The target is VPS35 homolog B from Pentapetalae, possibly just one domain of it. The site is a largely helical surface where nonpolar side chains lie among polar and acidic ones.

Target sequence: MVVASNADLGSKPPSSALSVRFQTVETLSNISAPELALQLFLQCAEAANDCDLEPVAYVFFTQAFILYEEEISDSRAQITAIHLIIETLQRMHVFGVENRDTLTHKATRYSAKLLKKPDQ

Starting 78-residue minibinder: MNGEELYEEAMKELKEIIKKKNSGEISFEEAIELAQKLVKRFFKGLKPLIGGLSEEEKEEILELAIEFLKELREELVQ

Predicted starting complex, target first:
Amino acid sequence: MVVASNADLGSKPPSSALSVRFQTVETLSNISAPELALQLFLQCAEAANDCDLEPVAYVFFTQAFILYEEEISDSRAQITAIHLIIETLQRMHVFGVENRDTLTHKATRYSAKLLKKPDQ
Amino acid sequence: MNGEELYEEAMKELKEIIKKKNSGEISFEEAIELAQKLVKRFFKGLKPLIGGLSEEEKEEILELAIEFLKELREELVQ
């Protein structure tokens, strides 16, 4: 008798995890100034944070990461963007420990990538 | 009346910003600044509504916020 393991049930994403699925469909082809769009989404995340709307803040913040990953390829723009992401996260308090750790680790990993080996 | 009216007002204002940007009346940077202010007003208006809501009503507010995000992403920044 085999019972399926609950390997993924320990995480607590917001109940609106569905909205994350809508975010990737059309972004890559049409963003003329992705750095400005990233700034807007981080400000949206801060606004939601100031209203204690954690699931909404998480959605906007992850949207900013998606823009970083998919639309910002210039290394100088990446450095500027990752610093802004980190600074914004430091001003926000709405996230519980688990979500904050997830976002922080992601930002730290991207920051370390830019500093360690620029000529790979 | 409350959450939906806030959403409808915010969406109407966002569409005005998008229209002005697309016509060249304002720059993309000016549109982003206006959108930032709009977002702050929208969420500030939502905040007092949340404390008295059922779980179903909170899910509706979140869905409206997600649709607002979709409009920002698909219509303003593209």

Every structure and binding effect described here is predicted by computation, not measured. Each candidate edits the binder and is compared with the working design, the best so far.

Problem: Binder F28 rests on target A33, and binder K47 touches target C51 and hydrogen-bonds to the D50 backbone. In helix 3, L69 contacts target F41, V59, F60 and Q63. What do F28L, K47M and L69F do together?

Solution: The modelled interface deteriorates sharply, leaving no reliable pose. Methionine cannot make lysine's hydrogen bond, and phenylalanine may crowd position 69, but no edit can be blamed individually.

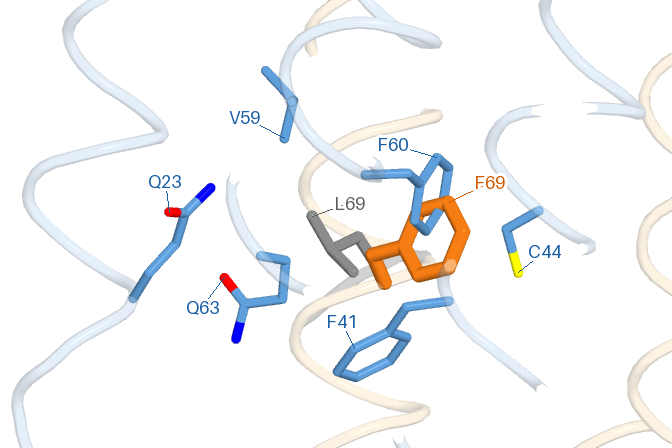
L69F is overlaid on the earlier pose near target F41, V59, F60 and Q63, with the old side chain gray, the new one orange and target residues blue. The close-ups each come from a single predicted structure, whose polar contacts are dashed; a bond that most other predictions lack is treated as absent in the text.

Problem: F43, in binder helix 2, lies against target A47, A48, C51, L53 and V56. How does F43Y fare?

Solution: It ranks lower, and its placement is uncertain. This nonpolar patch probably accommodates the added hydroxyl poorly.

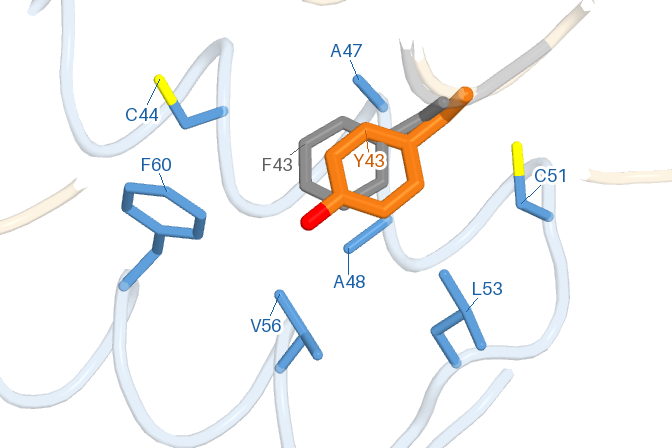
F43Y is overlaid on the earlier pose near target A47, A48, C51 and L53.

Problem: Binder K47 meets target D50 and C51, V77 contacts target I31 and A37, and the terminal Q78 grazes target T27, N30 and I31. What follows from K47N, V77R and Q78E?

Solution: The combination is predicted to be very damaging, with no dependable pose. A shorter reach at 47 or a charge against nonpolar residues at 77 could contribute.

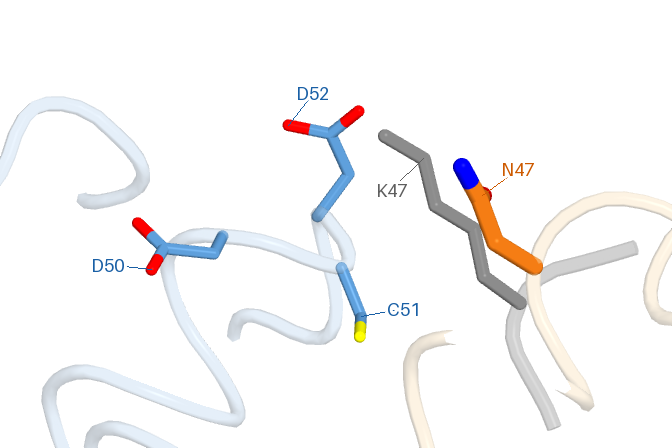
K47N is overlaid on the earlier pose beside target D50, C51 and D52.

Problem: V77 ends binder helix 3, against target I31 and A37. What does V77L do?

Solution: The modelled interface improves, and V77L enters the working design. Leucine keeps both partners and also reaches target F41, although binder L69 loses target V59. The longer nonpolar side chain likely fills this spot better.

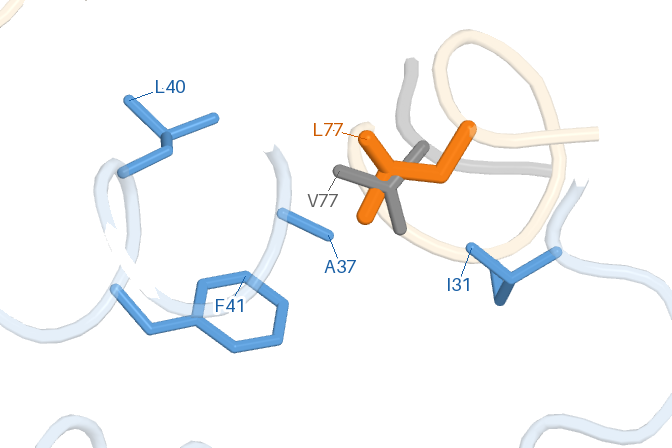
V77L is shown with target I31, A37, L40 and F41.

Problem: E29, in binder helix 2, only brushes target L36. What is the effect of E29D?

Solution: The candidate ranks far lower and has no trustworthy pose. So faint a contact does not explain this, though aspartate's weaker preference for helices might.

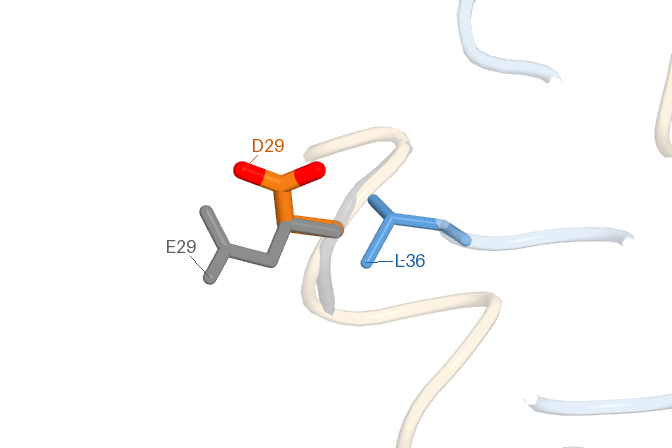
E29D is overlaid on the earlier pose near target L36.

Problem: Binder F43 covers target A47, A48, C51 and V56, E59 has no steady partner, and L77 touches target I31, A37 and F41. How do F43L, E59D and L77E perform?

Solution: They are predicted to be severely damaging, and the pose is unresolved. Shrinking one nonpolar contact and putting a charge at another are both plausible causes.

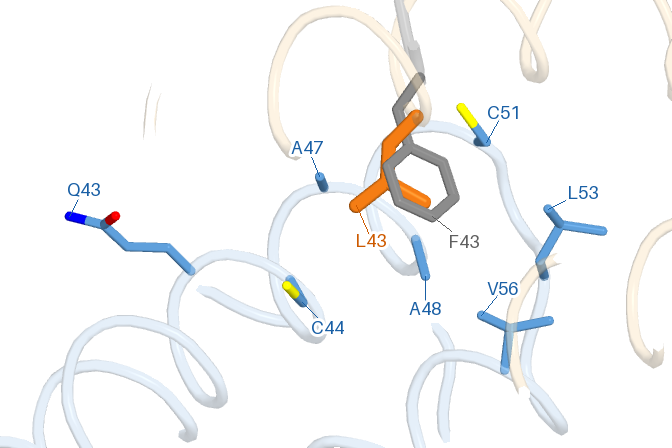
F43L is overlaid on the earlier pose near target A47, A48, C51 and V56.

Problem: F68, in binder helix 3, makes no lasting target contact. What happens with F68M?

Solution: It ranks lower, without a convincing pose. Contacts offer no explanation; perhaps the ring supports the binder's own fold.

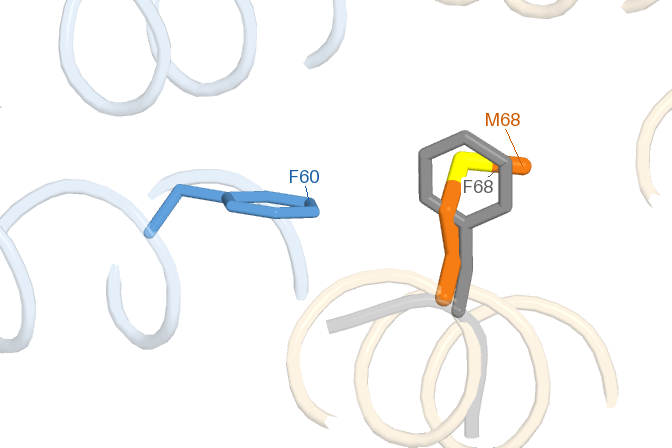
F68M is overlaid on the earlier pose near target F60.

Problem: A35, in binder helix 2, sits against target L40. What does A35W bring?

Solution: The modelled interface deteriorates greatly, and no clear pose emerges. Tryptophan probably cannot fit where alanine already touches the target.

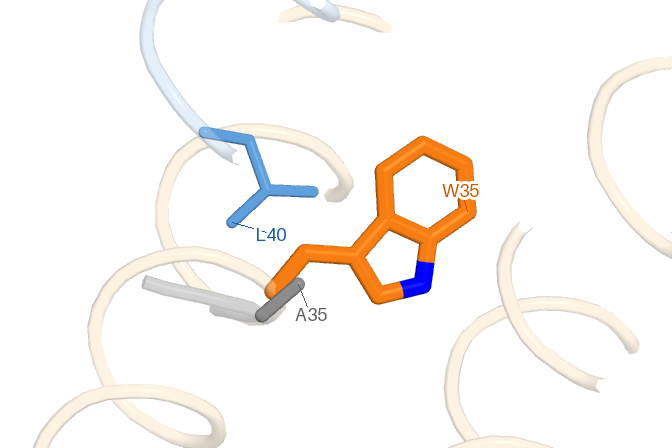
A35W is overlaid on the earlier pose beside target L40.

Problem: Binder L77 contacts target I31, A37 and F41. How does L77Q compare?

Solution: It ranks far lower, with no reliable placement. Glutamine is similar in size but polar, suggesting that this patch needs a hydrophobic partner. That also fits the earlier candidates containing arginine or glutamate here.

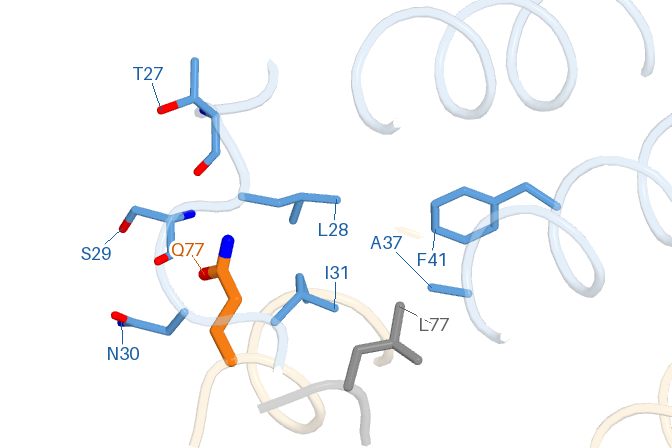
L77Q is overlaid on the earlier pose near target I31, A37 and F41.

Problem: L62, in binder helix 3, touches target P14, P55 and V56. What comes of L62N?

Solution: The edit is predicted to be advantageous and is carried forward. Asparagine keeps P55 and V56 but not P14. The pose shifts, bringing binder I61 onto target L53 and taking binder F43 off target V56. The benefit may come from this reseating.

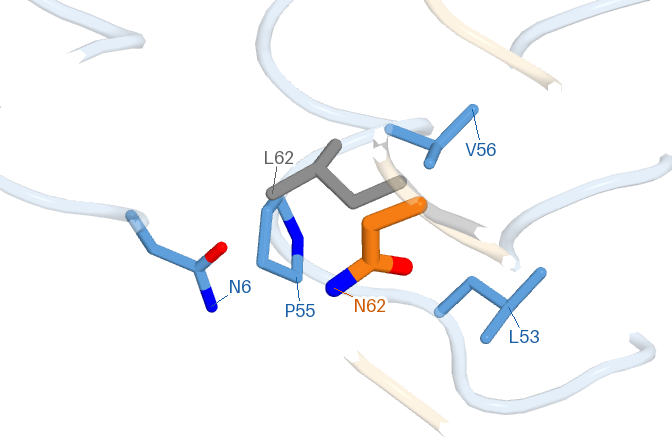
L62N is shown near target L53, P55 and V56, with the old binder overlaid on the new pose.

Problem: Binder S54, in a loop, has no steady partner. In helix 3, L72 rests on target F41, and R73 grazes F41 and Q63. What do S54N, L72M and R73K achieve?

Solution: They are predicted to be tolerated, with about the same rank, and are not kept. N54 remains free, M72 adds target L40, and K73 hydrogen-bonds to target Q63. New contacts do not guarantee a gain.

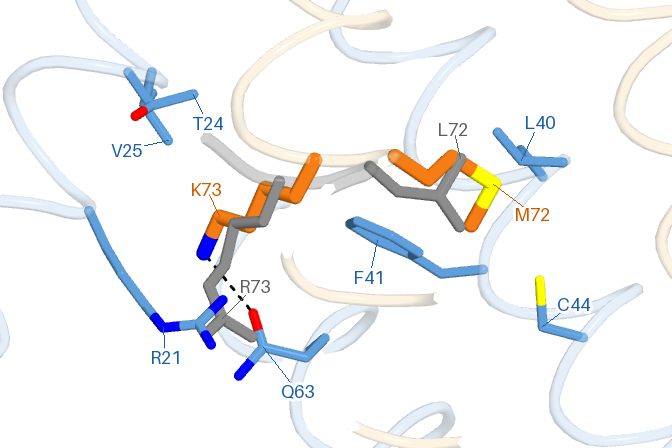
L72M and R73K are shown with target L40, F41, C44 and Q63.

Problem: E59, in binder helix 3, has no persistent target contact. What does E59A do?

Solution: The candidate ranks lower. Alanine makes no steady contact either, so the contacts leave this unexplained.

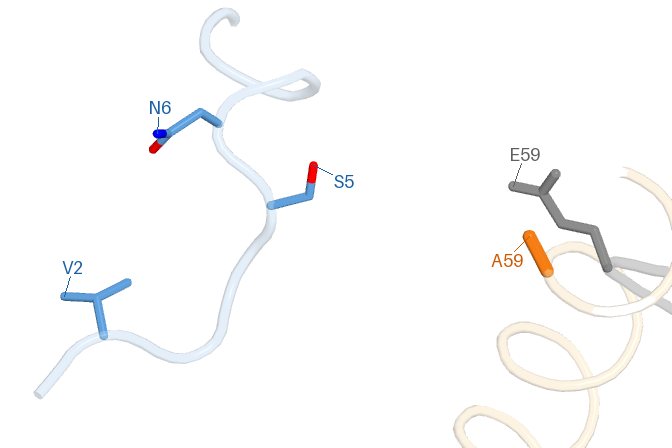
E59A is shown near target V2, S5 and N6.

Problem: Along binder helix 3, A65 touches target V56, L69 touches target F41, F60 and Q63, and L72 touches F41. What results from A65G, L69H and L72M?

Solution: The modelled interface improves greatly, and all three join the working design. G65 only skims target V56 and F60. H69 lies against target F41, V59 and F60 and hydrogen-bonds to the V59 backbone, while M72 spans target L40, F41, C44 and F60.

The pose shifts: binder F28 gains target I31, binder I32 gains target A37, and binder K58 hydrogen-bonds to the target D52 backbone, although binder L77 leaves A37. Glycine may make room for histidine and methionine to settle in, but the credit belongs to the set.

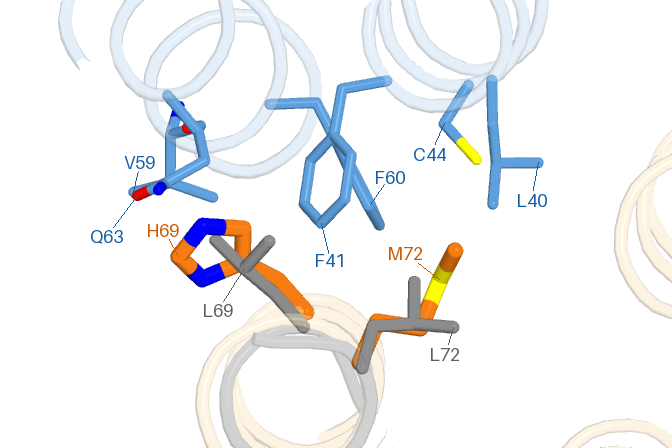
L69H and L72M are shown with target L40, F41, C44, V59 and F60.

Problem: Binder R73 now leans on target Q63. What does R73K do alone?

Solution: The rank is essentially unchanged, so R73 stays. Lysine also touches Q63, and binder N62 gains target L53. Either long, basic side chain seems adequate.

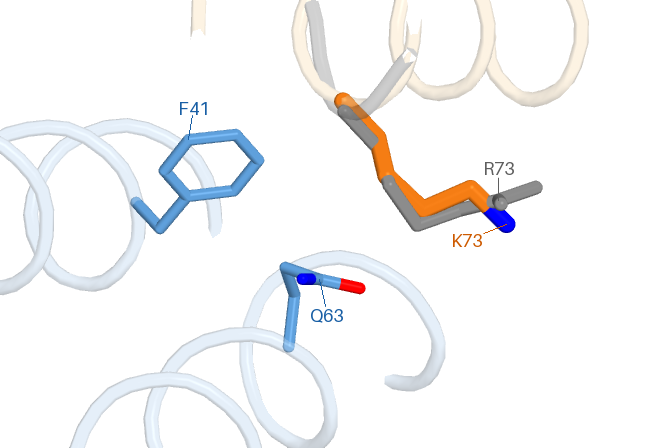
R73K is shown with target F41 and Q63.

Problem: Q36, in binder helix 2, contacts target L40 and Q43. How does Q36L fare?

Solution: It is predicted to be neutral and is not adopted. Leucine keeps both partners, while binder K47 and I66 pick up target D50 and V59, respectively. Packing here apparently does not need the amide.

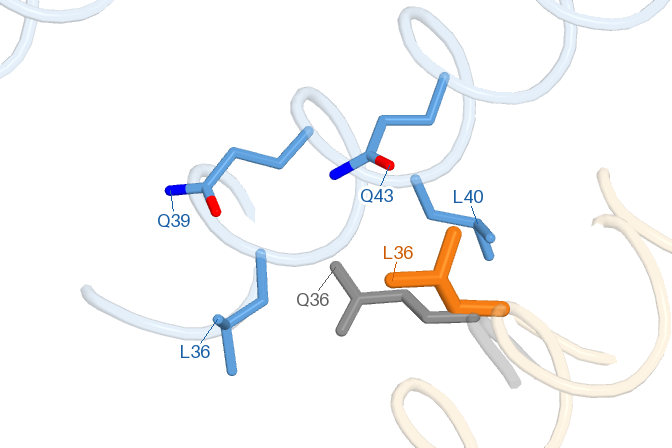
Q36L is shown with target L36, Q39, L40 and Q43.

Problem: E4 and K19, in binder helix 1, have no steady partners, while L77 touches target I31, F41 and L67. What follows from E4K, K19R and L77F?

Solution: The modelled interface deteriorates. K4 and R19 remain unengaged, and F77 keeps F41 but trades I31 and L67 for target A37 and L40. Binder H69 gains a hydrogen bond to target Q63, but binder F28, I32 and M72 lose target I31, A37 and F60, respectively. The ring may disturb nearby packing, though the other edits could also matter.

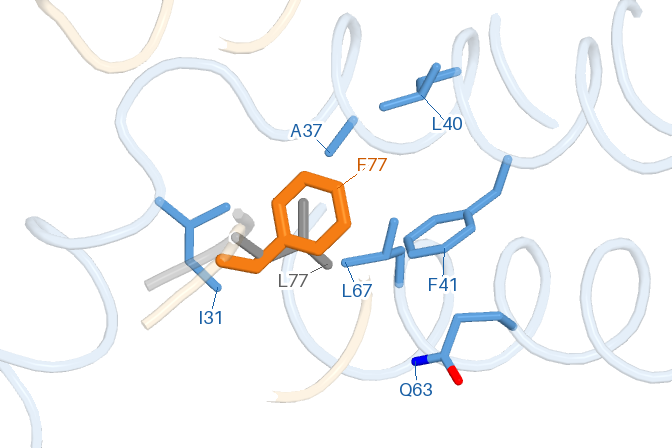
L77F is shown with target I31, A37, L40, F41 and L67.

Problem: K44, in binder helix 2, makes no steady target contact. What is the effect of K44A?

Solution: It ranks about level and is not kept. Alanine has no partner either, so this position probably contributes little to the interface.

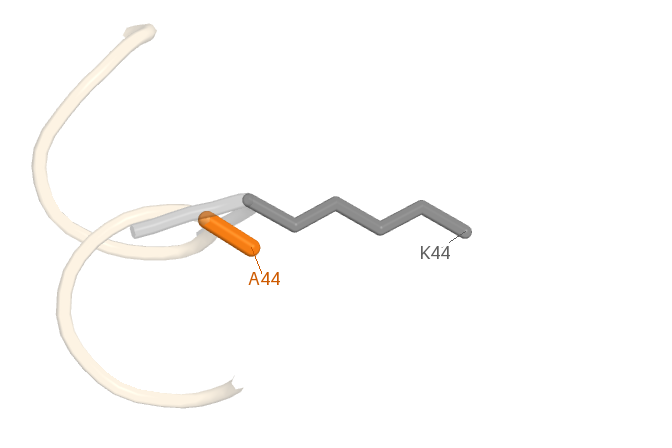
K44A is shown with no target residue close enough to draw.

The best design overall carries L62N, A65G, L69H, L72M and V77L. It ranks far higher than the start, and its interface is predicted with confidence.

Final sequence: MNGEELYEEAMKELKEIIKKKNSGEISFEEAIELAQKLVKRFFKGLKPLIGGLSEEEKEEINELGIEFHKEMREELLQ

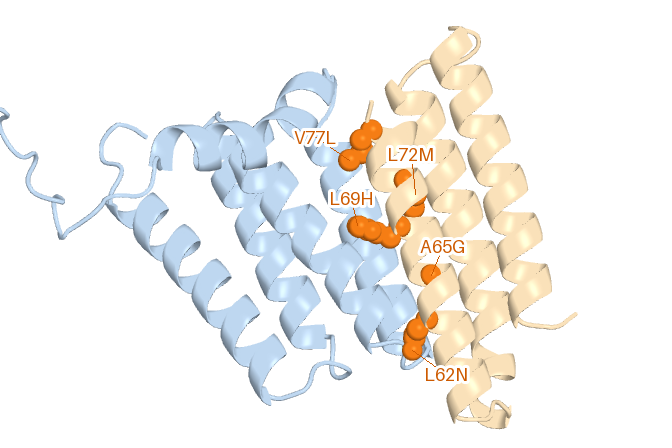
The final complex shows the target in pale blue, the binder in pale orange and the side chains that differ from the start as orange spheres.

Against this target, the predictions favor close, mostly nonpolar packing from binder helices 2 and 3. On helix 2, F28 and I32 cover the target between I31 and L40, a small residue at 35 sits against L40, and V39 meets C44. Phenylalanine is preferred to tyrosine at 43, facing target A47, A48 and C51.

On helix 3, the favored set is glycine at 65, histidine at 69 and methionine at 72, the last two engaging target F41 and F60. Leucine suits 77, against target I31, F41 and L67. Asparagine at 62 lies on target P55 and V56, while binder I61 meets target L53 and binder K58 forms a salt bridge with target D52.

Binder positions 36, 44 and 73 tolerate the replacements tried. The predictions argue against great bulk at 35, a hydroxyl at 43 and polarity at 77. They also favor keeping binder E29, E59 and F68, whose importance their contacts would not have suggested.